The calponin-homology domain of human plastin-3 asks an antibody to solve two chemical problems at once: to cover hydrophobic side chains on its helices and loops, and to accommodate the acidic, basic and amide groups scattered among them.

Target sequence: LSPEELLLRWANFHLENSGWQKINNFSADIKDSKAYFHLLNQIAPKGQKEGEPRIDINMSGFNETDDLKRAESMLQQADKLGCRQFVTPADVVSGNPKLNLAFVANLFNKYP

Starting antibody Fv: VH: QITLKESGPTLVKPTQTLTLTCTVSGFSLTGANIHWIRQPPGKALEWLGVILYDGYKGYNAAFMSRLTITKDNSKNQVVLTMNNMDPVDTATYYCARVDKDELPFDYWGQGTLVTVSS VL: DIQMTQSPSSLSASVGDRVTITCKASQDVFFFLAWYQQKPGKAPKLLIYDASTRFTGVPDRFSGSGYGTDFTFTISSLQPEDIATYFCQQVLGGSWTFGQGTKLEIK

Backbone model:
């Protein structure tokens, strides 16, 4: 199973639970940041288990009309999870496959 | 030809602030991320932090209270400032490049040894 | 942070020998791993990235393999100029941690 296939299955599990549509890649299908907002909201700890923090994802940026501003807003939410370091808004909007794969891999490792 | 070169003081007294400059050539700072890494004598490399091509900064949590990284794209310079130096901070300090679309450190500066002692 | 553990810490081999160095990550880094060579008094040089891809100008005798947590770096036929310390680095996330290095000497 390739890294992309593994991570797509994981991401789509969360996206379907959120009511969002499935994605087929971490390049063209994530350029608008909308799947990422849903993924972050699904994986963020909810404070329901003993010792689990509560980290609230602010979804208000989902409605931002400018793609770069929407990506920046999404990355600010990823920063709350400690998962921002490798991707810029431009990397998201351009659909850079390697950098977006690393971003998702970090999410998976921290919030499997 | 891509080059990076660290410059600054080689001897610093405890509690003083270290300022190192990384001067780059052969590429634009808007096309690359610049990282700072140090190597204490005989020990492993330690990542200190990064300034991305768009200006975003990331710091190693262990050093974040003492570090500032800034850059001037037009001068081809990236500056590391590290406050409150201690003898344990004695190390060779490197700047290193990552192409904006990649992840590994493809070019490193030669390094500069900074000794912290009375 | 992801911890990187190299084996062995030092190694002595003869010219022409096959040399193998391993690197283990404390959690899955997929293929996001690089190998560097550092000669005494010199800056590190990138040899391998994406676990197995040789960087430009790197001789064919240097190779890397592995995925996930277990990685191998190989010199197929050791040359005198290969005396150096070799180290791995995960480039996936966190504080971009490095292995502690393997010092390679010629017998």
């Amino acid at each position: 199973l390739s890294p992309e296939e593994l991570l797509l299955r994981w991401a789509n599990f969360h996206l379907e639970n959120s009511g969002w549509q499935k994605i087929n890649n971490f390049s063209a299908d994530i350029k608008d940041s909308k799947a990422y907002f849903h993924l972050l909201n699904q994986i963020a700890p909810k404070g329901q288990k003993e010792g689990e923090p509560r980290i609230d994802i602010n979804m208000s940026g989902f409605n931002e009309t400018d793609d770069l501003k929407r990506a920046e807003s999404m990355l600010q939410q990823a920063d709350k999870l400690g998962c921002r370091q490798f991707v810029t808004p431009a990397d998201v909007v351009s659909g850079n496959p390697k950098l977006n794969l690393a971003f998702v891999a970090n999410l998976f490792n921290k919030y499997p | 030809q891509i080059t990076l070169k660290e410059s600054g003081p080689t001897l610093v007294k405890p509690t003083q602030t270290l300022t190192l400059t990384c001067t780059v050539s052969g590429f634009s700072l808007t096309g690359a991320n610049i990282h700072w890494i140090r190597q204490p004598p005989g020990k492993a490399l330690e990542w200190l932090g990064v300034i991305l091509y768009d200006g975003y900064k990331g710091y190693n949590a262990a050093f974040m209270s003492r570090l500032t990284i800034t850059k001037d794209n037009s001068k081809n310079q990236v500056v590391l400032t590290m406050n409150n130096m201690d003898p344990v901070d004695t190390a060779t300090y490197y700047c290193a490049r990552v192409d904006k679309d990649e992840l590994p450190f493809d070019y490193w500066g030669q390094g500069t040894l900074v000794t912290v002692s009375s | 942070d992801i911890q990187m553990t190299q084996s062995p810490s030092s190694l002595s081999a003869s010219v022409g020998d096959r040399v193998t160095i391993t690197c283990k990550a404390s959690q899955d880094v997929f293929f996001f791993l690089a190998w560097y060579q550092q000669k005494p008094g010199k800056a590190p040089k990138l040899l391998i990235y994406d676990a197995s891809t040789r960087f430009t100008g790197v001789p064919d005798r240097f190779s890397g393999s592995g995925y996930g947590t277990d990685f191998t770096f190989t010199i197929s036929s050791l040359q005198p100029e290969d005396i150096a310390t070799y180290f791995c680095q995960q480039v996936l996330g966190g504080s971009w941690t490095f292995g502690q290095g393997t010092k390679l000497e010629i017998k």

All structures and binding outcomes here come from computation, and none has been measured. Residues are numbered sequentially along each chain, not by an antibody scheme. Each mutant is built on the running best, initially the starting antibody, and compared with it.

What does light-chain Gly94 to Asp do? It is predicted to be neutral. This CDR-L3 glycine only grazes the target, whereas aspartate makes a backbone hydrogen bond to target Gln85 and a salt bridge with target Lys110. The cost of stripping water from these charges may cancel their attraction. The substitution is not kept.

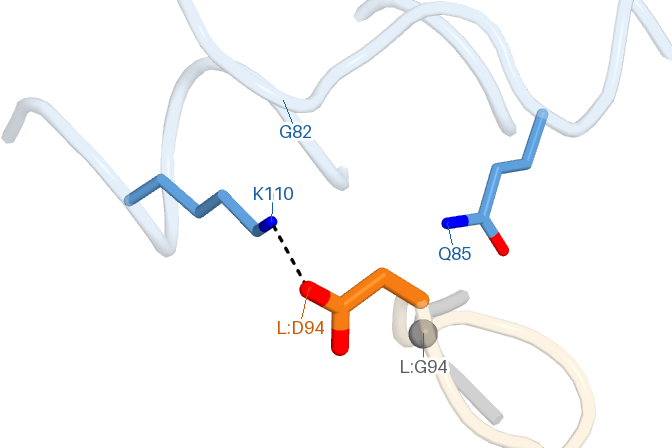
Light-chain Gly94 to Asp, with the old residue gray, the new one orange, and target Gly82, Gln85 and Lys110 blue. These views use one predicted model apiece and draw its polar contacts as dashes; the text goes by what most predictions agree on, which may be fewer bonds.

What if light-chain Gly94 to Asp comes with heavy-chain Ala32 to Ser and Asn33 to His? This mutant is predicted to be strongly deleterious. Asp94 again pairs with target Lys110. In CDR-H1, position 32 stays out of contact, while His33 now brushes target Phe86 and Thr88. Heavy-chain Tyr53 loses its hydrogen bond to target Asp91, and heavy-chain Asp54 its packing against Thr88. Since Asp94 alone is neutral, suspicion falls on the heavy-chain pair.

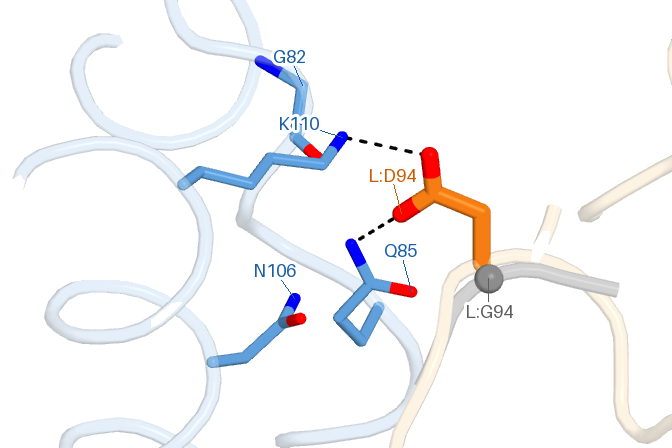
Light-chain Gly94 to Asp, with target Gly82, Gln85, Asn106 and Lys110.

How does light-chain Gly94 to Ile fare? The prediction is neutral. Isoleucine adds packing against target Cys83 and a backbone hydrogen bond to target Gln85, while heavy-chain Tyr56 loses its hydrogen bond to target Asp79. Gains and losses may balance.

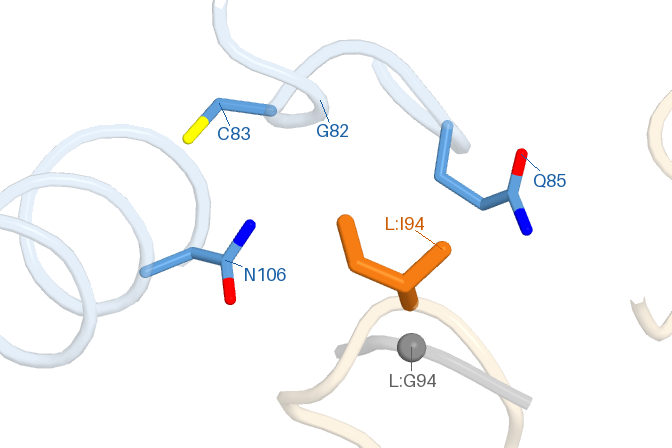
Light-chain Gly94 to Ile, with target Gly82, Cys83, Gln85 and Asn106.

What follows from light-chain Phe32 to Leu? It is predicted to be deleterious. The CDR-L1 ring lies against target Leu101 and Ala102, but leucine reaches only Ala102. The smaller side chain probably covers too little of this hydrophobic helix face.

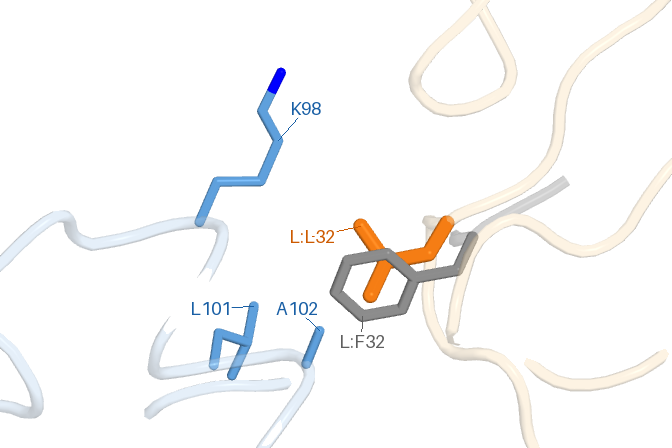
Light-chain Phe32 to Leu, with target Lys98, Leu101 and Ala102.

What about heavy-chain Gly58 to Arg together with light-chain Val29 to Ile and Gly94 to Asp? The combination is predicted to be slightly beneficial and becomes the running best. Where glycine had no lasting contact, Arg58 in CDR-H2 forms a salt bridge with target Asp79 and rests against target Gln85 and Phe86. Asp94 hydrogen-bonds to Gln85, and position 29 remains off the interface. All three substitutions carry forward, though none can be credited individually.

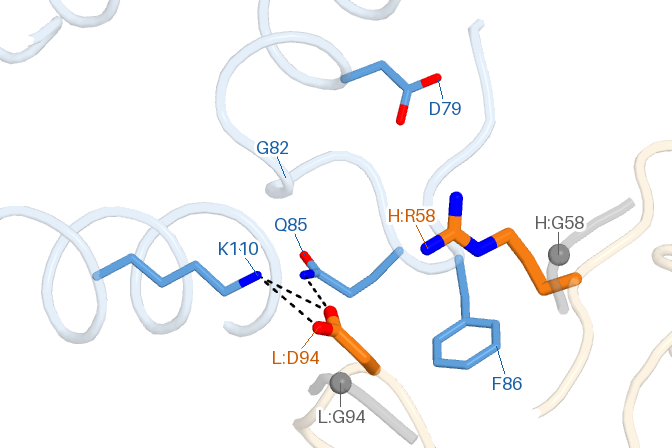
Light-chain Gly94 to Asp and heavy-chain Gly58 to Arg, with target Asp79, Gly82, Gln85, Phe86 and Lys110.

What happens when heavy-chain Asp101 to Ser joins light-chain Phe32 to Ile and Leu92 to Trp? The effect is predicted to be strongly deleterious. Beforehand, Asp101 hydrogen-bonds to target Asn96, Phe32 covers target Leu101 and Ala102, and Leu92 meets target Ala102, Ala105 and Asn106. The mutant cannot be placed reliably on the target, so its contacts are unknown and the blame cannot be divided.

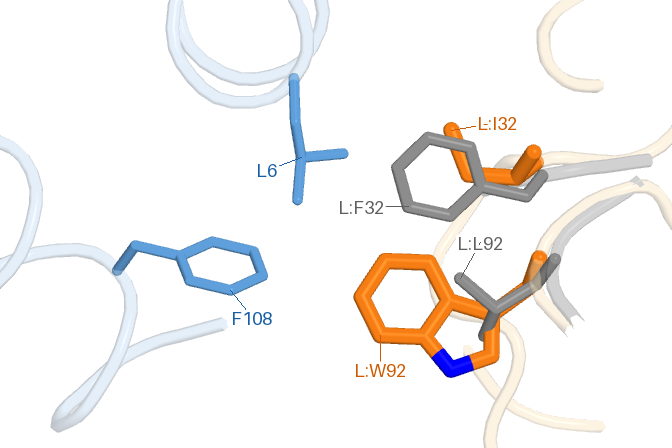
Light-chain Leu92 to Trp and Phe32 to Ile, with the old binder overlaid on the new pose near target Leu6 and Phe108.

How does heavy-chain Lys100 to Glu turn out? This charge reversal is predicted to be strongly deleterious. The CDR-H3 lysine only skims target Asp91 and Leu99, yet with glutamate no dependable binding arrangement emerges. One plausible reason is that another acid, beside heavy-chain Asp101 and Glu102, repels target Asp91.

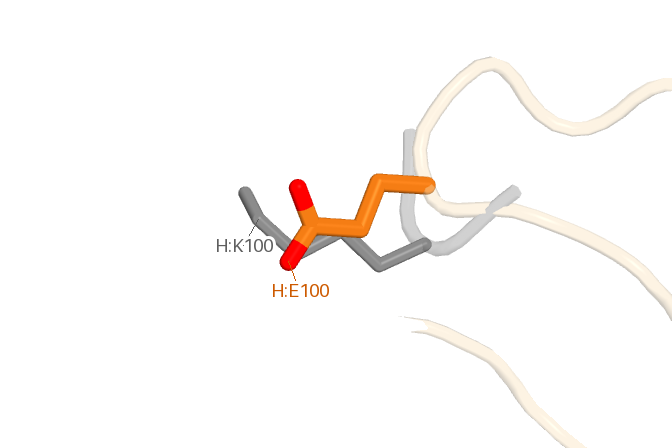
Heavy-chain Lys100 to Glu, with no target residue near enough to draw.

What is the effect of heavy-chain Arg58 to Val? It is predicted to be neutral, and arginine stays. Valine gives up the salt bridge with target Asp79 and the packing against target Gln85, but still touches target Phe86, while light-chain Asp94 gains contact with Gln85. The salt bridge therefore seems dispensable.

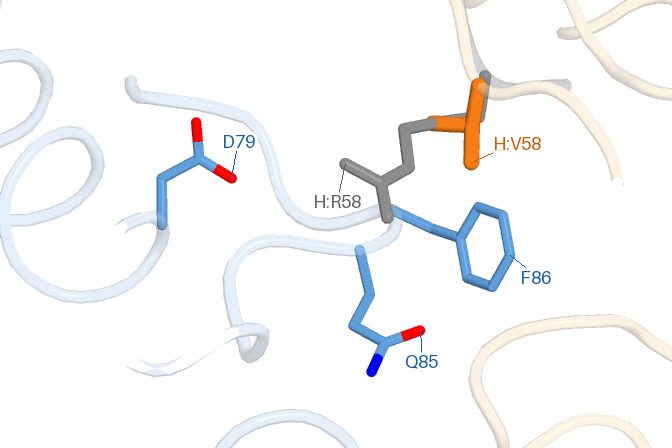
Heavy-chain Arg58 to Val, with target Asp79, Gln85 and Phe86.

What comes of heavy-chain Ala32 to Ser and Leu52 to His, plus light-chain Gly93 to Ser? Together they are predicted to be strongly deleterious. In the running best, Leu52 sits against target Phe86, Gly93 grazes the target, and Ala32 has no stable contact. A polar histidine may suit Phe86 poorly, but the mutant gives no trustworthy pose with which to check this.

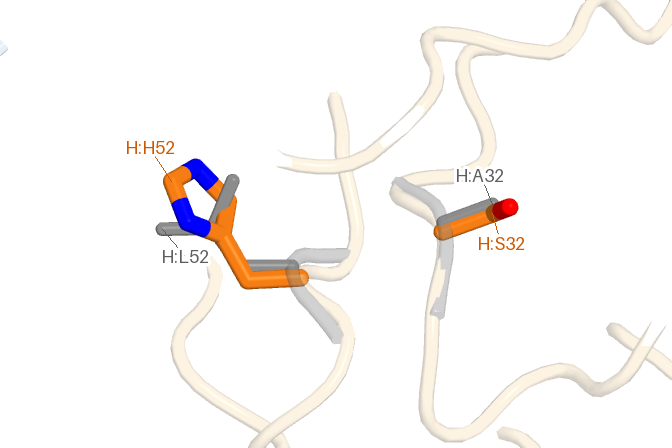
Heavy-chain Leu52 to His and Ala32 to Ser, with the old binder overlaid on the new pose and no target residue within drawing range.

And heavy-chain Leu52 to His and Glu102 to Asp, with light-chain Trp96 to Phe? This set is predicted to be deleterious. Asp102 preserves the salt bridge with target Lys98, and Phe96 still meets target Phe86. His52, however, leaves Phe86, as do heavy-chain Trp47, Val50 and Arg58. Loosening of this hydrophobic cluster is a likely cause, although no substitution is tested alone.

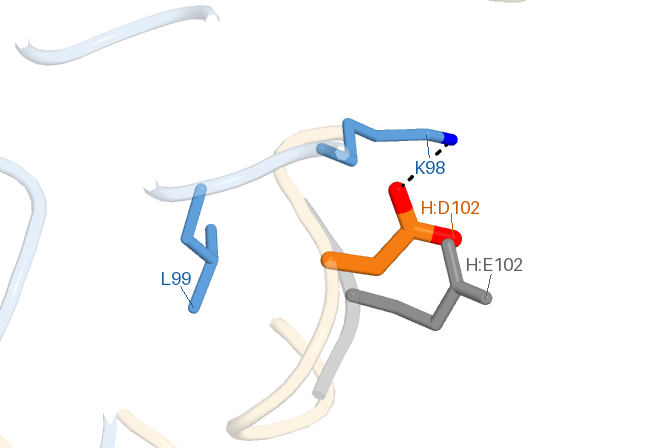
Heavy-chain Glu102 to Asp, with target Lys98 and Leu99.

What does light-chain Phe30 to Trp do? It is predicted to be beneficial and joins the running best. Phenylalanine contacts target Pro3, Leu7, Ala105 and Phe108. Tryptophan keeps these, reaches target Leu6 and hydrogen-bonds to target Asn109. Its broad ring, which carries an NH donor, appears well suited to a hydrophobic patch with a polar rim.

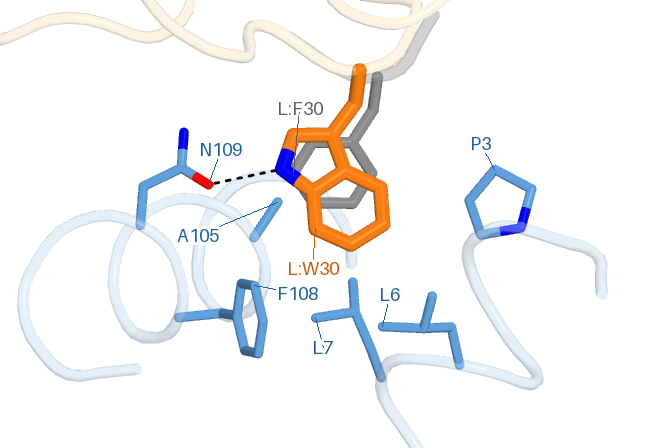
Light-chain Phe30 to Trp, with target Pro3, Leu6, Leu7, Ala105, Phe108 and Asn109.

How does heavy-chain Pro104 to Tyr fare? This substitution is predicted to be beneficial and is carried forward. Neither residue holds a steady contact with the target, and neighbouring heavy-chain Leu103 loses its packing against target Leu99. The contacts do not explain the gain; replacing proline may alter the shape of CDR-H3.

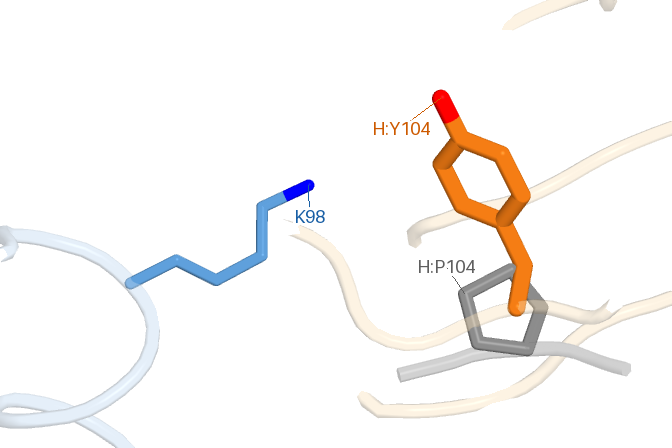
Heavy-chain Pro104 to Tyr, with target Lys98.

What about light-chain Trp30 to Ile? The change is predicted to be deleterious. Isoleucine touches only target Pro3 and Leu101, abandoning most of the patch that tryptophan covers. Hydrogen bonds to target Asn109 disappear, both from this position and from light-chain Asp28. A compact, branched side chain seems unable to span the patch.

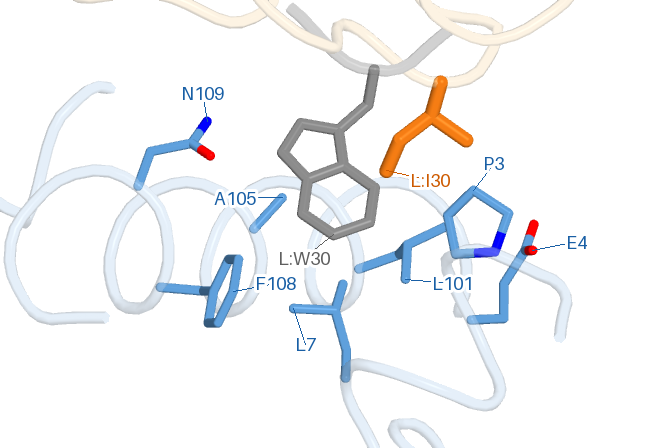
Light-chain Trp30 to Ile, with target Pro3, Glu4, Leu7, Leu101, Ala105, Phe108 and Asn109.

What results from light-chain Thr53 to Ser? It is predicted to be neutral, so threonine remains. Neither side chain engages the target from this CDR-L2 position, which may be why losing a methyl group matters little.

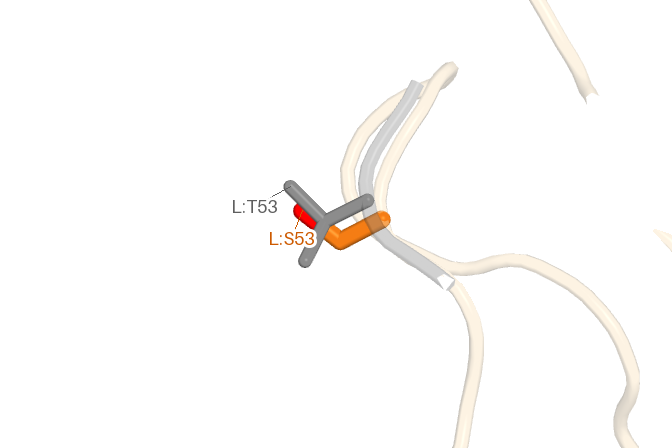
Light-chain Thr53 to Ser, with no target residue close enough to show.

What happens with heavy-chain Tyr104 to Pro alongside light-chain Trp30 to Phe and Asp94 to Pro? The mutant is predicted to be strongly deleterious. Phe30 retains the hydrophobic contacts but lacks the hydrogen bond to target Asn109. Pro94 and heavy-chain Arg58 no longer hydrogen-bond to target Gln85, and position 104 stays out of contact. Undoing two favorable substitutions probably accounts for some of the loss, and the share due to Pro94 is unknown.

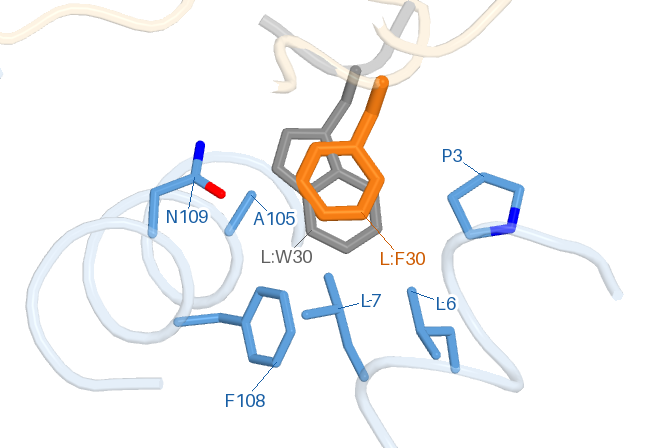
Light-chain Trp30 to Phe, with target Pro3, Leu6, Leu7, Ala105, Phe108 and Asn109.

The best design overall combines heavy-chain Gly58 to Arg and Pro104 to Tyr with light-chain Val29 to Ile, Phe30 to Trp and Gly94 to Asp. Relative to the start, this set is predicted to be strongly beneficial, and the interface is modelled with confidence.

Its sequence: VH: QITLKESGPTLVKPTQTLTLTCTVSGFSLTGANIHWIRQPPGKALEWLGVILYDGYKRYNAAFMSRLTITKDNSKNQVVLTMNNMDPVDTATYYCARVDKDELYFDYWGQGTLVTVSS VL: DIQMTQSPSSLSASVGDRVTITCKASQDIWFFLAWYQQKPGKAPKLLIYDASTRFTGVPDRFSGSGYGTDFTFTISSLQPEDIATYFCQQVLGDSWTFGQGTKLEIK

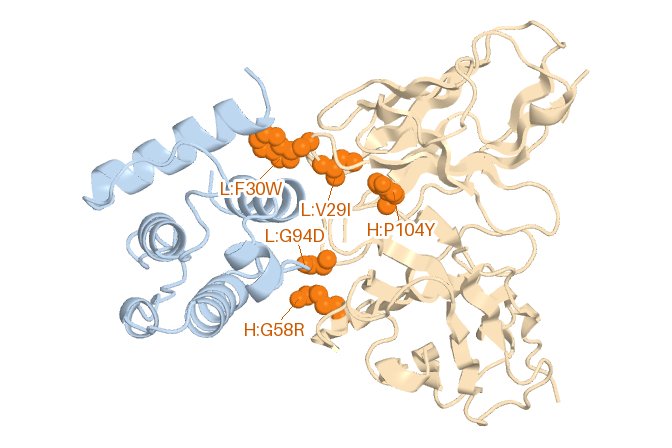
The whole final complex, with the target pale blue, the binder pale orange, and side chains that differ from the start as orange spheres.

For this target, the predictions favor covering two hydrophobic areas. The helical face calls for aromatic rings in CDR-L1: tryptophan over phenylalanine or isoleucine at light-chain 30, and phenylalanine over leucine at light-chain 32. Target Phe86 appears best enclosed by nonpolar side chains, here heavy-chain Trp47, Val50 and Leu52 and light-chain Trp96.

Around these areas, the favored design pairs target Lys98 with heavy-chain Glu102 and light-chain Asp50, and hydrogen-bonds to target Thr88 and Asp91 through heavy-chain Tyr53. Tyrosine is preferred to proline at heavy-chain 104 despite making no steady contact. Heavy-chain 58 and light-chain 94 accept either the charged or the aliphatic residues tried, and a salt bridge there brings no clear gain by itself. The predictions argue against shrinking the CDR-L1 rings, placing glutamate at heavy-chain 100 and, less certainly, putting histidine at heavy-chain 33 or 52.